# Edits to a minibinder against the flagellar secretion chaperone FliS

The target was the flagellar secretion chaperone FliS from Verrucomicrobiae.

Target sequence: MLRSPLQSYKTISLETAPPGQLVLMLFDGAIKFLERAKLGFGIEDPVEMNETVHNNITRAQDIINELNSTLNMDQGGEVAVVLRDLYVYLDNRLFESNIRKELEGVQEVIDRLSTVQAGWSEMLELESAVA

Starting binder sequence: MSDEEKLLQRIQEEIENIMKKLKASNNREEVHSLIIWGKFLLKIAKDFAKDDPKNSEIVKKLEEEFNKDADEAIERVKKLEEEEQ

The predicted pose of the binder on its target:
């Protein structure tokens, strides 16, 4: 039996925020770092450009890895496996973009994360409306 | 097959699995959860399929089938609850 969206992720013991809302904040954070990486591609000094792009992509990857590592594979069902595969895909895409210093991969990941974030928010609203 | 196409295929397969469960379920909470997850996965599938007309058509048909299965599951649960009264 599928569980609620809140059961797709393990309880995170950092703050009192609900798990669903914490996931939304993580999506938002990763997107913001990637938007900063996008601005970094416009930096004229090559050393500063490479450092800014690298640091912001890496911070976004850290958040994606946190999302991946907190998935409840035991109770999240097959949807948790899909989310894991998605996060692996996004991480690999960012790795390639960082090595090649190519904006296109960063923009793709921003678009994908934005879609996932919107879907997650909609799910939380639907679950809340019936509860 | 590209990594993107493999991921889209995985998402489609899970949506089909959800539809199979919807057809078999008489539990209101399970049907509700299946519908919520199916809608979520469909949103992601449409995003991954949007630039390929063939994949977009496949996902569109899948969404139509999902919506039909969801409506039938909702109606089935309503009828069973009425019979218990």
């Amino acid at each position: 039996m599928l569980r609620s969206p809140l059961q797709s992720y393990k309880t995170i013991s950092l703050e009192t925020a609900p798990p669903g809302q914490l996931v939304l904040m993580l999506f938002d954070g990763a997107i913001k770092f990637l938007e900063r990486a996008k601005l970094g591609f416009g930096i004229e000094d090559p050393v500063e450009m490479n450092e800014t792009v690298h640091n912001n992509i890496t911070r976004a990857q850290d958040i994606i890895n946190e999302l991946n590592s907190t998935l409840n594979m035991d109770q999240g069902g097959e949807v948790a496996v899909v989310l894991r595969d998605l996060y692996v895909y996004l991480d690999n895409r960012l790795f390639e973009s960082n090595i090649r210093k190519e904006l296109e991969g960063v923009q793709e990941v921003i678009d994908r994360l934005s879609t996932v974030q919107a879907g997650w928010s909609e799910m939380l609203e639907l679950e809340s409306a019936v509860a | 097959m590209s990594d993107e196409e493999k991921l889209l295929q995985r998402i489609q397969e899970e949506i089909e699995n959800i539809m199979k469960k919807l057809k078999a379920s008489n539990n209101r909470e399970e049907v509700h959860s299946l519908i919520i997850w199916g809608k979520f996965l469909l949103k992601i599938a449409k995003d991954f399929a949007k630039d390929d007309p063939k994949n977009s058509e496949i996902v569109k048909k899948l969404e139509e089938e999902f919506n039909k299965d969801a409506d039938e599951a909702i109606e089935r649960v309503k009828k069973l609850e009425e019979e218990e009264q």

All structures and binding effects described here were predicted by computation, and none was measured.

## E30M

Each mutant was built on and compared with the reference, the best design so far, initially the starting binder. Binder E30, in helix 2, lay against target M1. E30M probably left the binder binding just as tightly, according to the prediction. The methionine made no lasting contact, suggesting that the target's first residue contributed little. The edit was not kept.

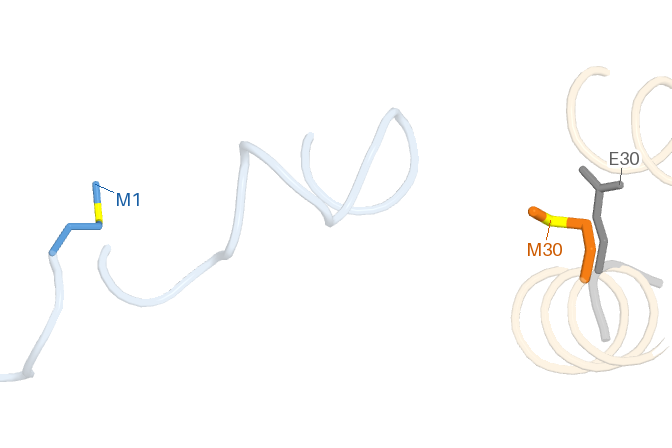
E30M beside target M1, with the old side chain in gray, the new one in orange and target residues in blue. Here and below, any dashes link polar atoms that lie close in one sampled model; the text follows the consensus of the predictions, so the two can differ.

## E14H + N17Y + F40L + K43N

In binder helix 1, E14 touched target E78 and V82, and N17 hydrogen-bonded to E78. In helix 2, F40 rested on target L83, V116, G119, W120 and M123, and K43 on A118 and G119. In this mutant, the binder's predicted hold was far weaker. No reliable bound arrangement emerged, and the loss could not be assigned to any one edit.

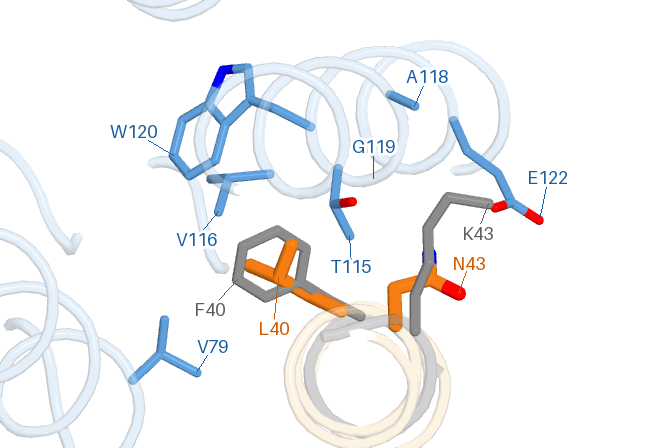
F40L and K43N with target V79, T115, V116, A118, G119, W120 and E122.

## R10M

Binder R10, in helix 1, touched target V82 and formed a salt bridge with D85. For predicted binding, R10M was harmful. Methionine reached both residues but could not pair with the aspartate's charge, which likely explained the loss.

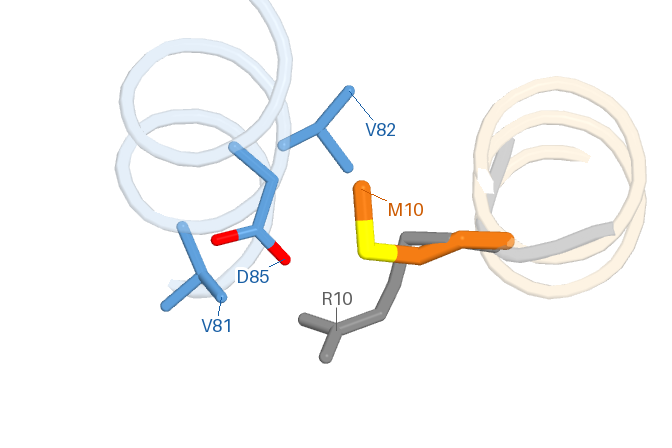
R10M with target V81, V82 and D85.

## D47S

Binder D47, in helix 2, formed a salt bridge and a backbone hydrogen bond with target R112, and both touched and hydrogen-bonded to T115. D47S probably left the binder binding less tightly in the model. Serine still hydrogen-bonded to R112 and touched T115, but the salt bridge and the hydrogen bond to T115 disappeared. A neutral hydroxyl seemed a poor substitute for a carboxylate beside the arginine.

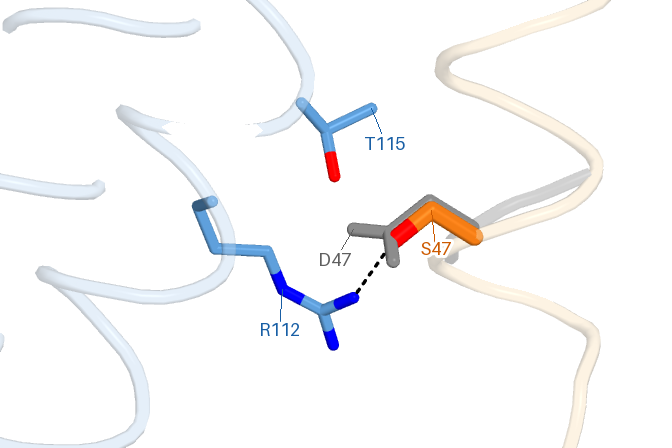
D47S with target R112 and T115.

## F40Y

Binder F40 occupied the largely nonpolar patch formed by target L83, V116, G119, W120 and M123. In the F40Y mutant, the computed hold was about the same. Tyrosine kept G119, W120 and M123 but lost L83 and V116, so a ring of similar size was apparently tolerated without advantage. The reference was unchanged.

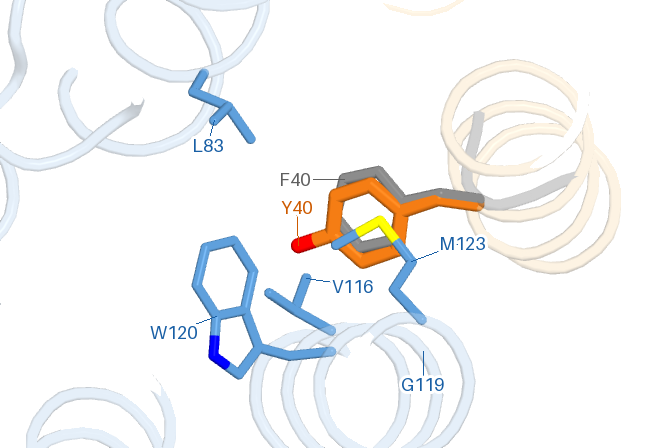
F40Y with target L83, V116, G119, W120 and M123.

## I44F

Binder I44, one helical turn beyond F40, sat against target V116. For predicted binding, I44F was very harmful. The binder could no longer be placed with confidence, perhaps because the ring needed more room than the helices allowed.

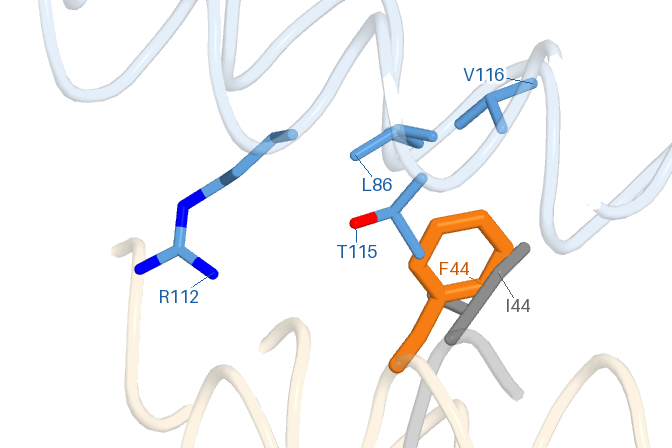
I44F with target L86, R112, T115 and V116.

## L7Y

Binder L7, in helix 1, nestled against target D85, L86 and Y89. L7Y probably left the binder binding less tightly, as modelled. Tyrosine retained D85 and L86, touched V82 and hydrogen-bonded to its backbone, but lost Y89. The new bond apparently did not compensate for leucine's fit against Y89.

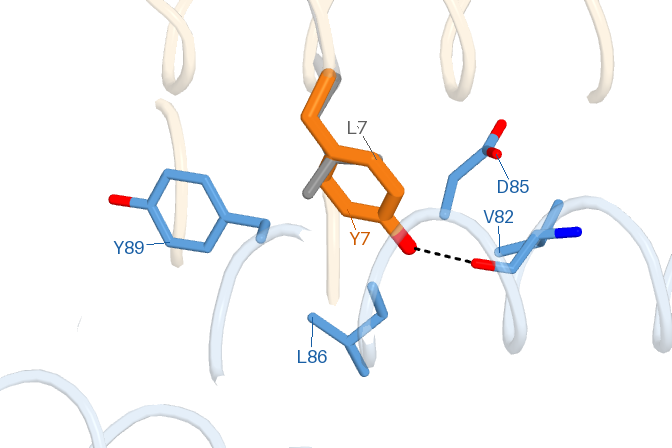
L7Y with target V82, D85, L86 and Y89.

## S33R

Binder S33, in helix 2, touched L2 in the target's N-terminal loop. In the S33R mutant, the predicted hold was stronger. Arginine kept L2 and also reached target S4, while binder R10 lost contact with target V82. The longer side chain may have helped by covering more of the loop. This mutant became the reference.

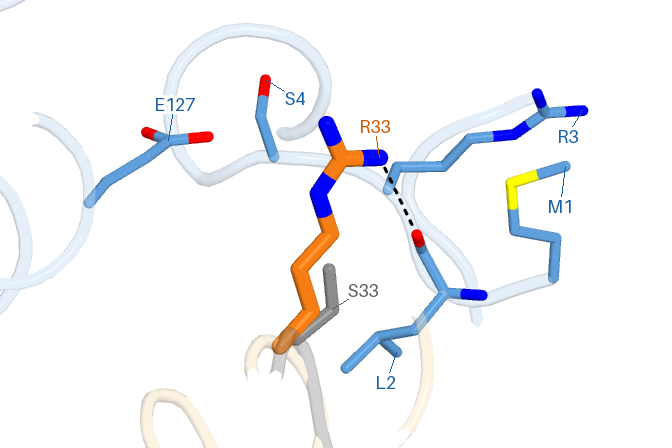
S33R with target M1, L2, R3, S4 and E127.

## F40W

Binder F40 remained on the patch around target W120 and M123. For computed binding, F40W was severely harmful, and no dependable complex was obtained. Since tyrosine had been tolerated, the larger double ring probably exceeded the available space.

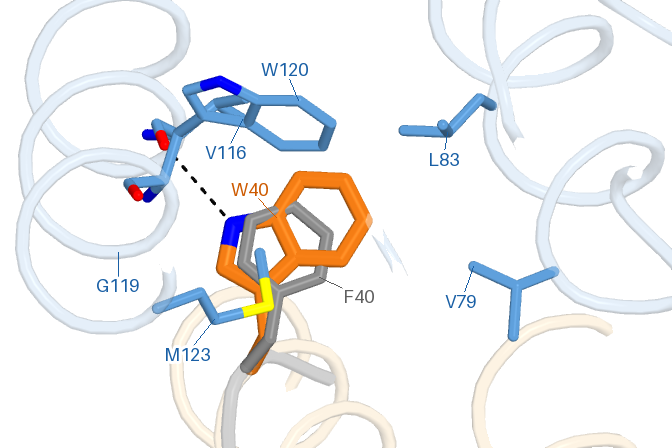
F40W with target V79, L83, V116, G119, W120 and M123.

## K43P

In the new reference, binder K43 lay along target T115, A118 and G119 and formed a salt bridge with E122. K43P probably left the binder binding less tightly, according to the model. Proline only grazed T115, and contacts shifted elsewhere, with binder K21 losing its salt bridge to target E78. Besides removing lysine's reach and charge, proline may have distorted helix 2, as it lacks a backbone hydrogen-bond donor.

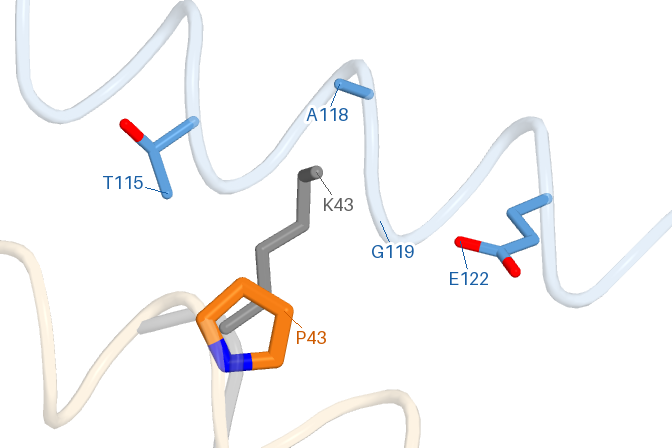
K43P with target T115, A118, G119 and E122.

## E14W

Binder E14 touched target V82 and E78, despite sharing the latter's negative charge. In the E14W mutant, the predicted hold was weaker. Tryptophan kept both contacts and added V81, while binder W37 lost target M123. Removing the like charge and adding bulk thus brought no net benefit, possibly because packing shifted elsewhere.

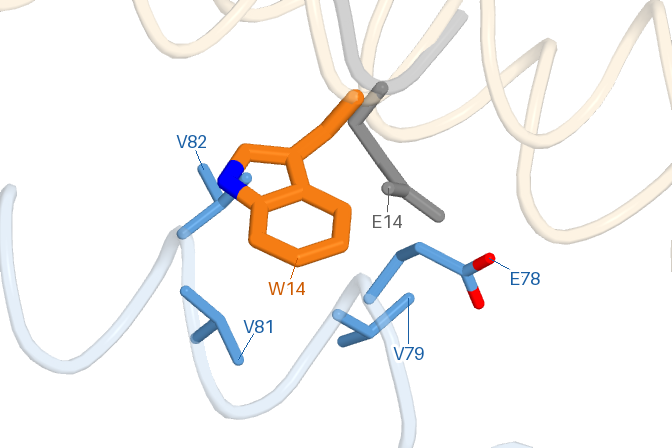
E14W with target E78, V79, V81 and V82.

## E14L

Binder E14, beside target E78 and V82, was next replaced with leucine. For predicted binding, E14L was harmful. Leucine touched target E78 and V79 but not V82, and the salt bridge between binder K21 and target E78 vanished. With two nonpolar replacements disfavored, the site seemed to prefer glutamate, although the contacts did not show why.

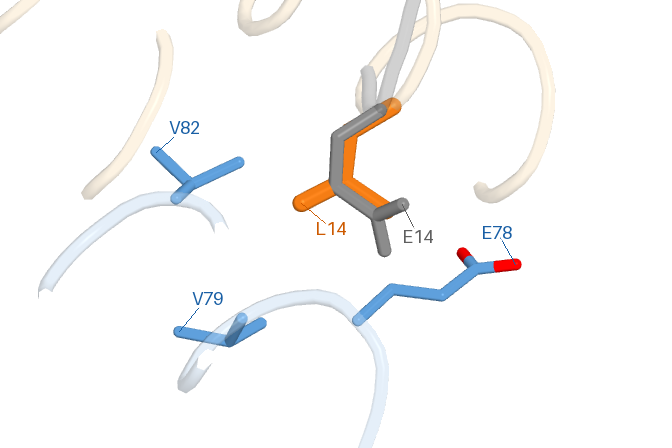
E14L with target E78, V79 and V82.

## K21I + R28H + K39N + L41H

Binder K21, in helix 1, formed a salt bridge with target E78. In helix 2, R28 brushed target V130, K39 had no stable partner, and L41 touched V82. These edits probably left the binder binding less tightly in the prediction. H41 still touched V82, the other new residues made no persistent contact, and binder R33 lost target L2. The missing salt bridge and the polar histidine against a valine were plausible causes, but neither was isolated.

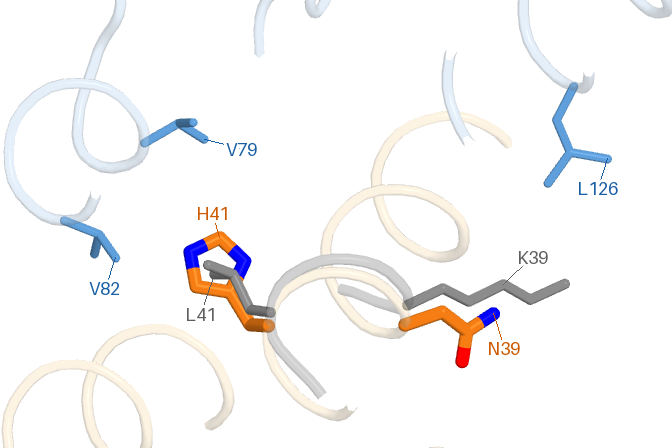
L41H and K39N with target V79, V82 and L126.

## D47G

Binder D47 still engaged target R112 and T115. In the D47G mutant, the modelled hold was weaker. Only the backbone hydrogen bond to R112 survived. Glycine also tends to destabilize helices, but the parallel with D47S pointed to loss of the carboxylate as a shared cause.

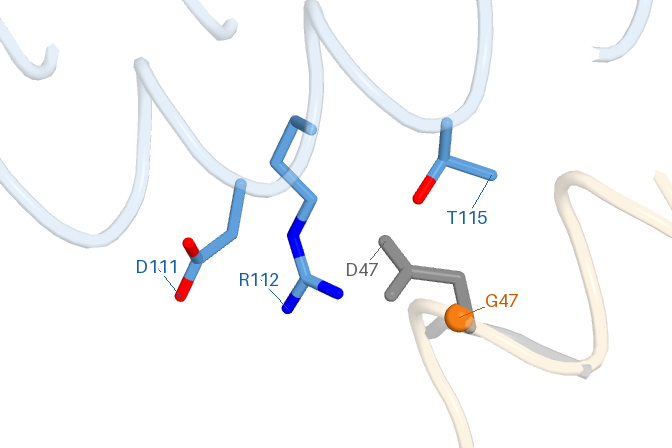
D47G with target D111, R112 and T115.

## I11E

Binder I11, in helix 1, made only marginal contact with target V82. For predicted binding, I11E was highly beneficial. Glutamate settled against V82, binder R10 and E14 gained target V81, and binder N17 rested on target E78. Meanwhile, binder R33 and L34 lost target L2, and binder W37 lost its hydrogen bond to the backbone of target R3. Helix 1 may have seated better, but E11 formed no salt bridge with the target, and the contacts did not explain so large a gain. This mutant became the reference.

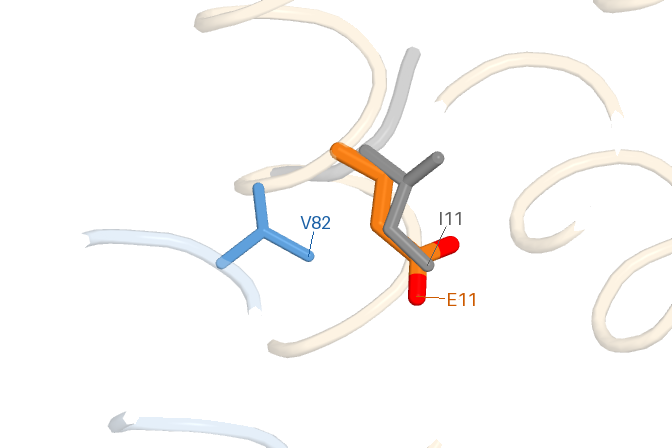
I11E with target V82.

## L7F + I18V + E29V + F40M

Binder L7 touched target D85, L86 and Y89, I18 touched E78, and E29 formed a salt bridge with R3. Binder F40 now reached target V79 as well as its earlier patch. These edits probably left the binder binding far less tightly, as computed. F7 exchanged Y89 for V82, as tyrosine had, while V18 kept E78. V29 lost R3, and M40 lost V79, L83 and W120. Thinner nonpolar packing and the broken salt bridge could both have contributed, but their effects were not separable.

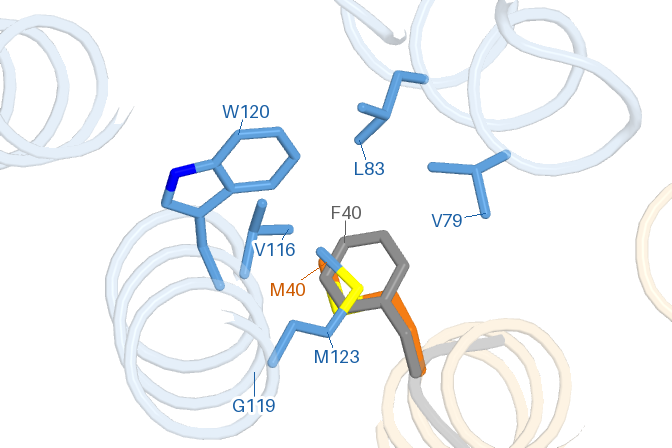
F40M with target V79, L83, V116, G119, W120 and M123.

## R10M + E14K + E29Y + K43Y

Binder R10 touched target V81 and paired with D85, while E14 lay against E78, V81 and V82. Binder E29 paired with target R3, and K43 touched A118 and G119. In this mutant, the predicted hold was far weaker, and no credible bound position was found. R10M had been unfavorable alone, but its share of this larger loss was unknown.

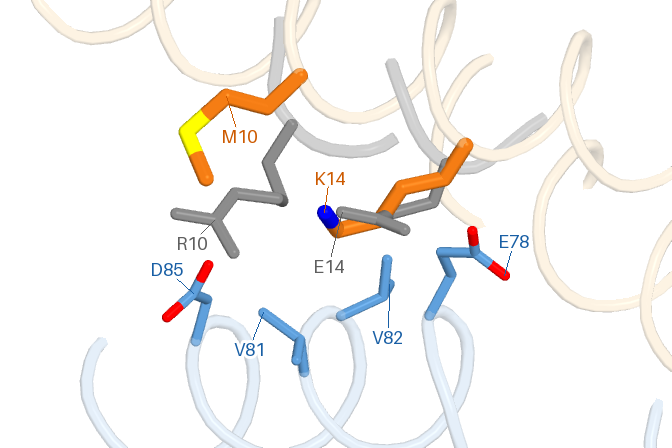
E14K and R10M with target E78, V81, V82 and D85.

## H32Q + W37H + L41I + I74L

In binder helix 2, H32 touched target V130, W37 lay on G76, G77 and V79, and L41 touched E78, V79 and V82. Binder I74, in helix 3, had no lasting target contact. For predicted binding, the combination was beneficial. Q32 and I41 preserved their predecessors' contacts, and L74 stayed off the interface. H37 gave up the glycines, kept V79 and hydrogen-bonded to target E127. That bond may have helped, although no edit was tested alone. This mutant became the reference.

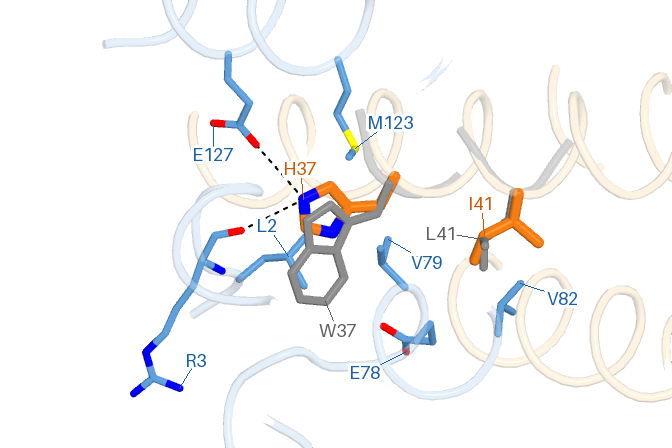
W37H and L41I with target L2, R3, E78, V79, V82, M123 and E127.

## The resulting design

The best design carried I11E + H32Q + S33R + W37H + L41I + I74L. Its interface was modelled with confidence, and its predicted binding was far stronger than that of the starting binder.

Final binder sequence: MSDEEKLLQREQEEIENIMKKLKASNNREEVQRLIIHGKFILKIAKDFAKDDPKNSEIVKKLEEEFNKDADEALERVKKLEEEEQ

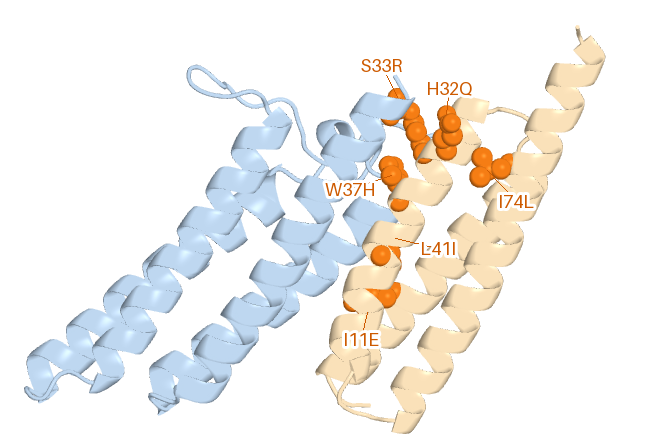
The final complex, with the target in pale blue, the binder in pale orange and side chains differing from the start as orange spheres.

## What the predictions favored against FliS

The predictions favored a closely fitted nonpolar core: binder F40 on the patch around target W120 and M123, I44 on V116, and L7 against L86 and Y89. Tyrosine was tolerated at position 40. Binder I36, I41 and F48 extended this packing, although none was tested alone.

Around the core, they favored charged side chains, with binder R10 opposite target D85 and binder D47 opposite target R112. Binder E4 and K21 also paired with target R112 and E78, respectively. Glutamate was preferred at binder positions 11 and 14, near target V82, for reasons that remained unclear. Arginine was favored at binder position 33, and in the final model both it and H37 engaged target E127.

The predictions argued against larger rings at binder positions 7, 40 and 44, nonpolar replacements at 14, proline at 43, and removal of the charges at 10 and 47.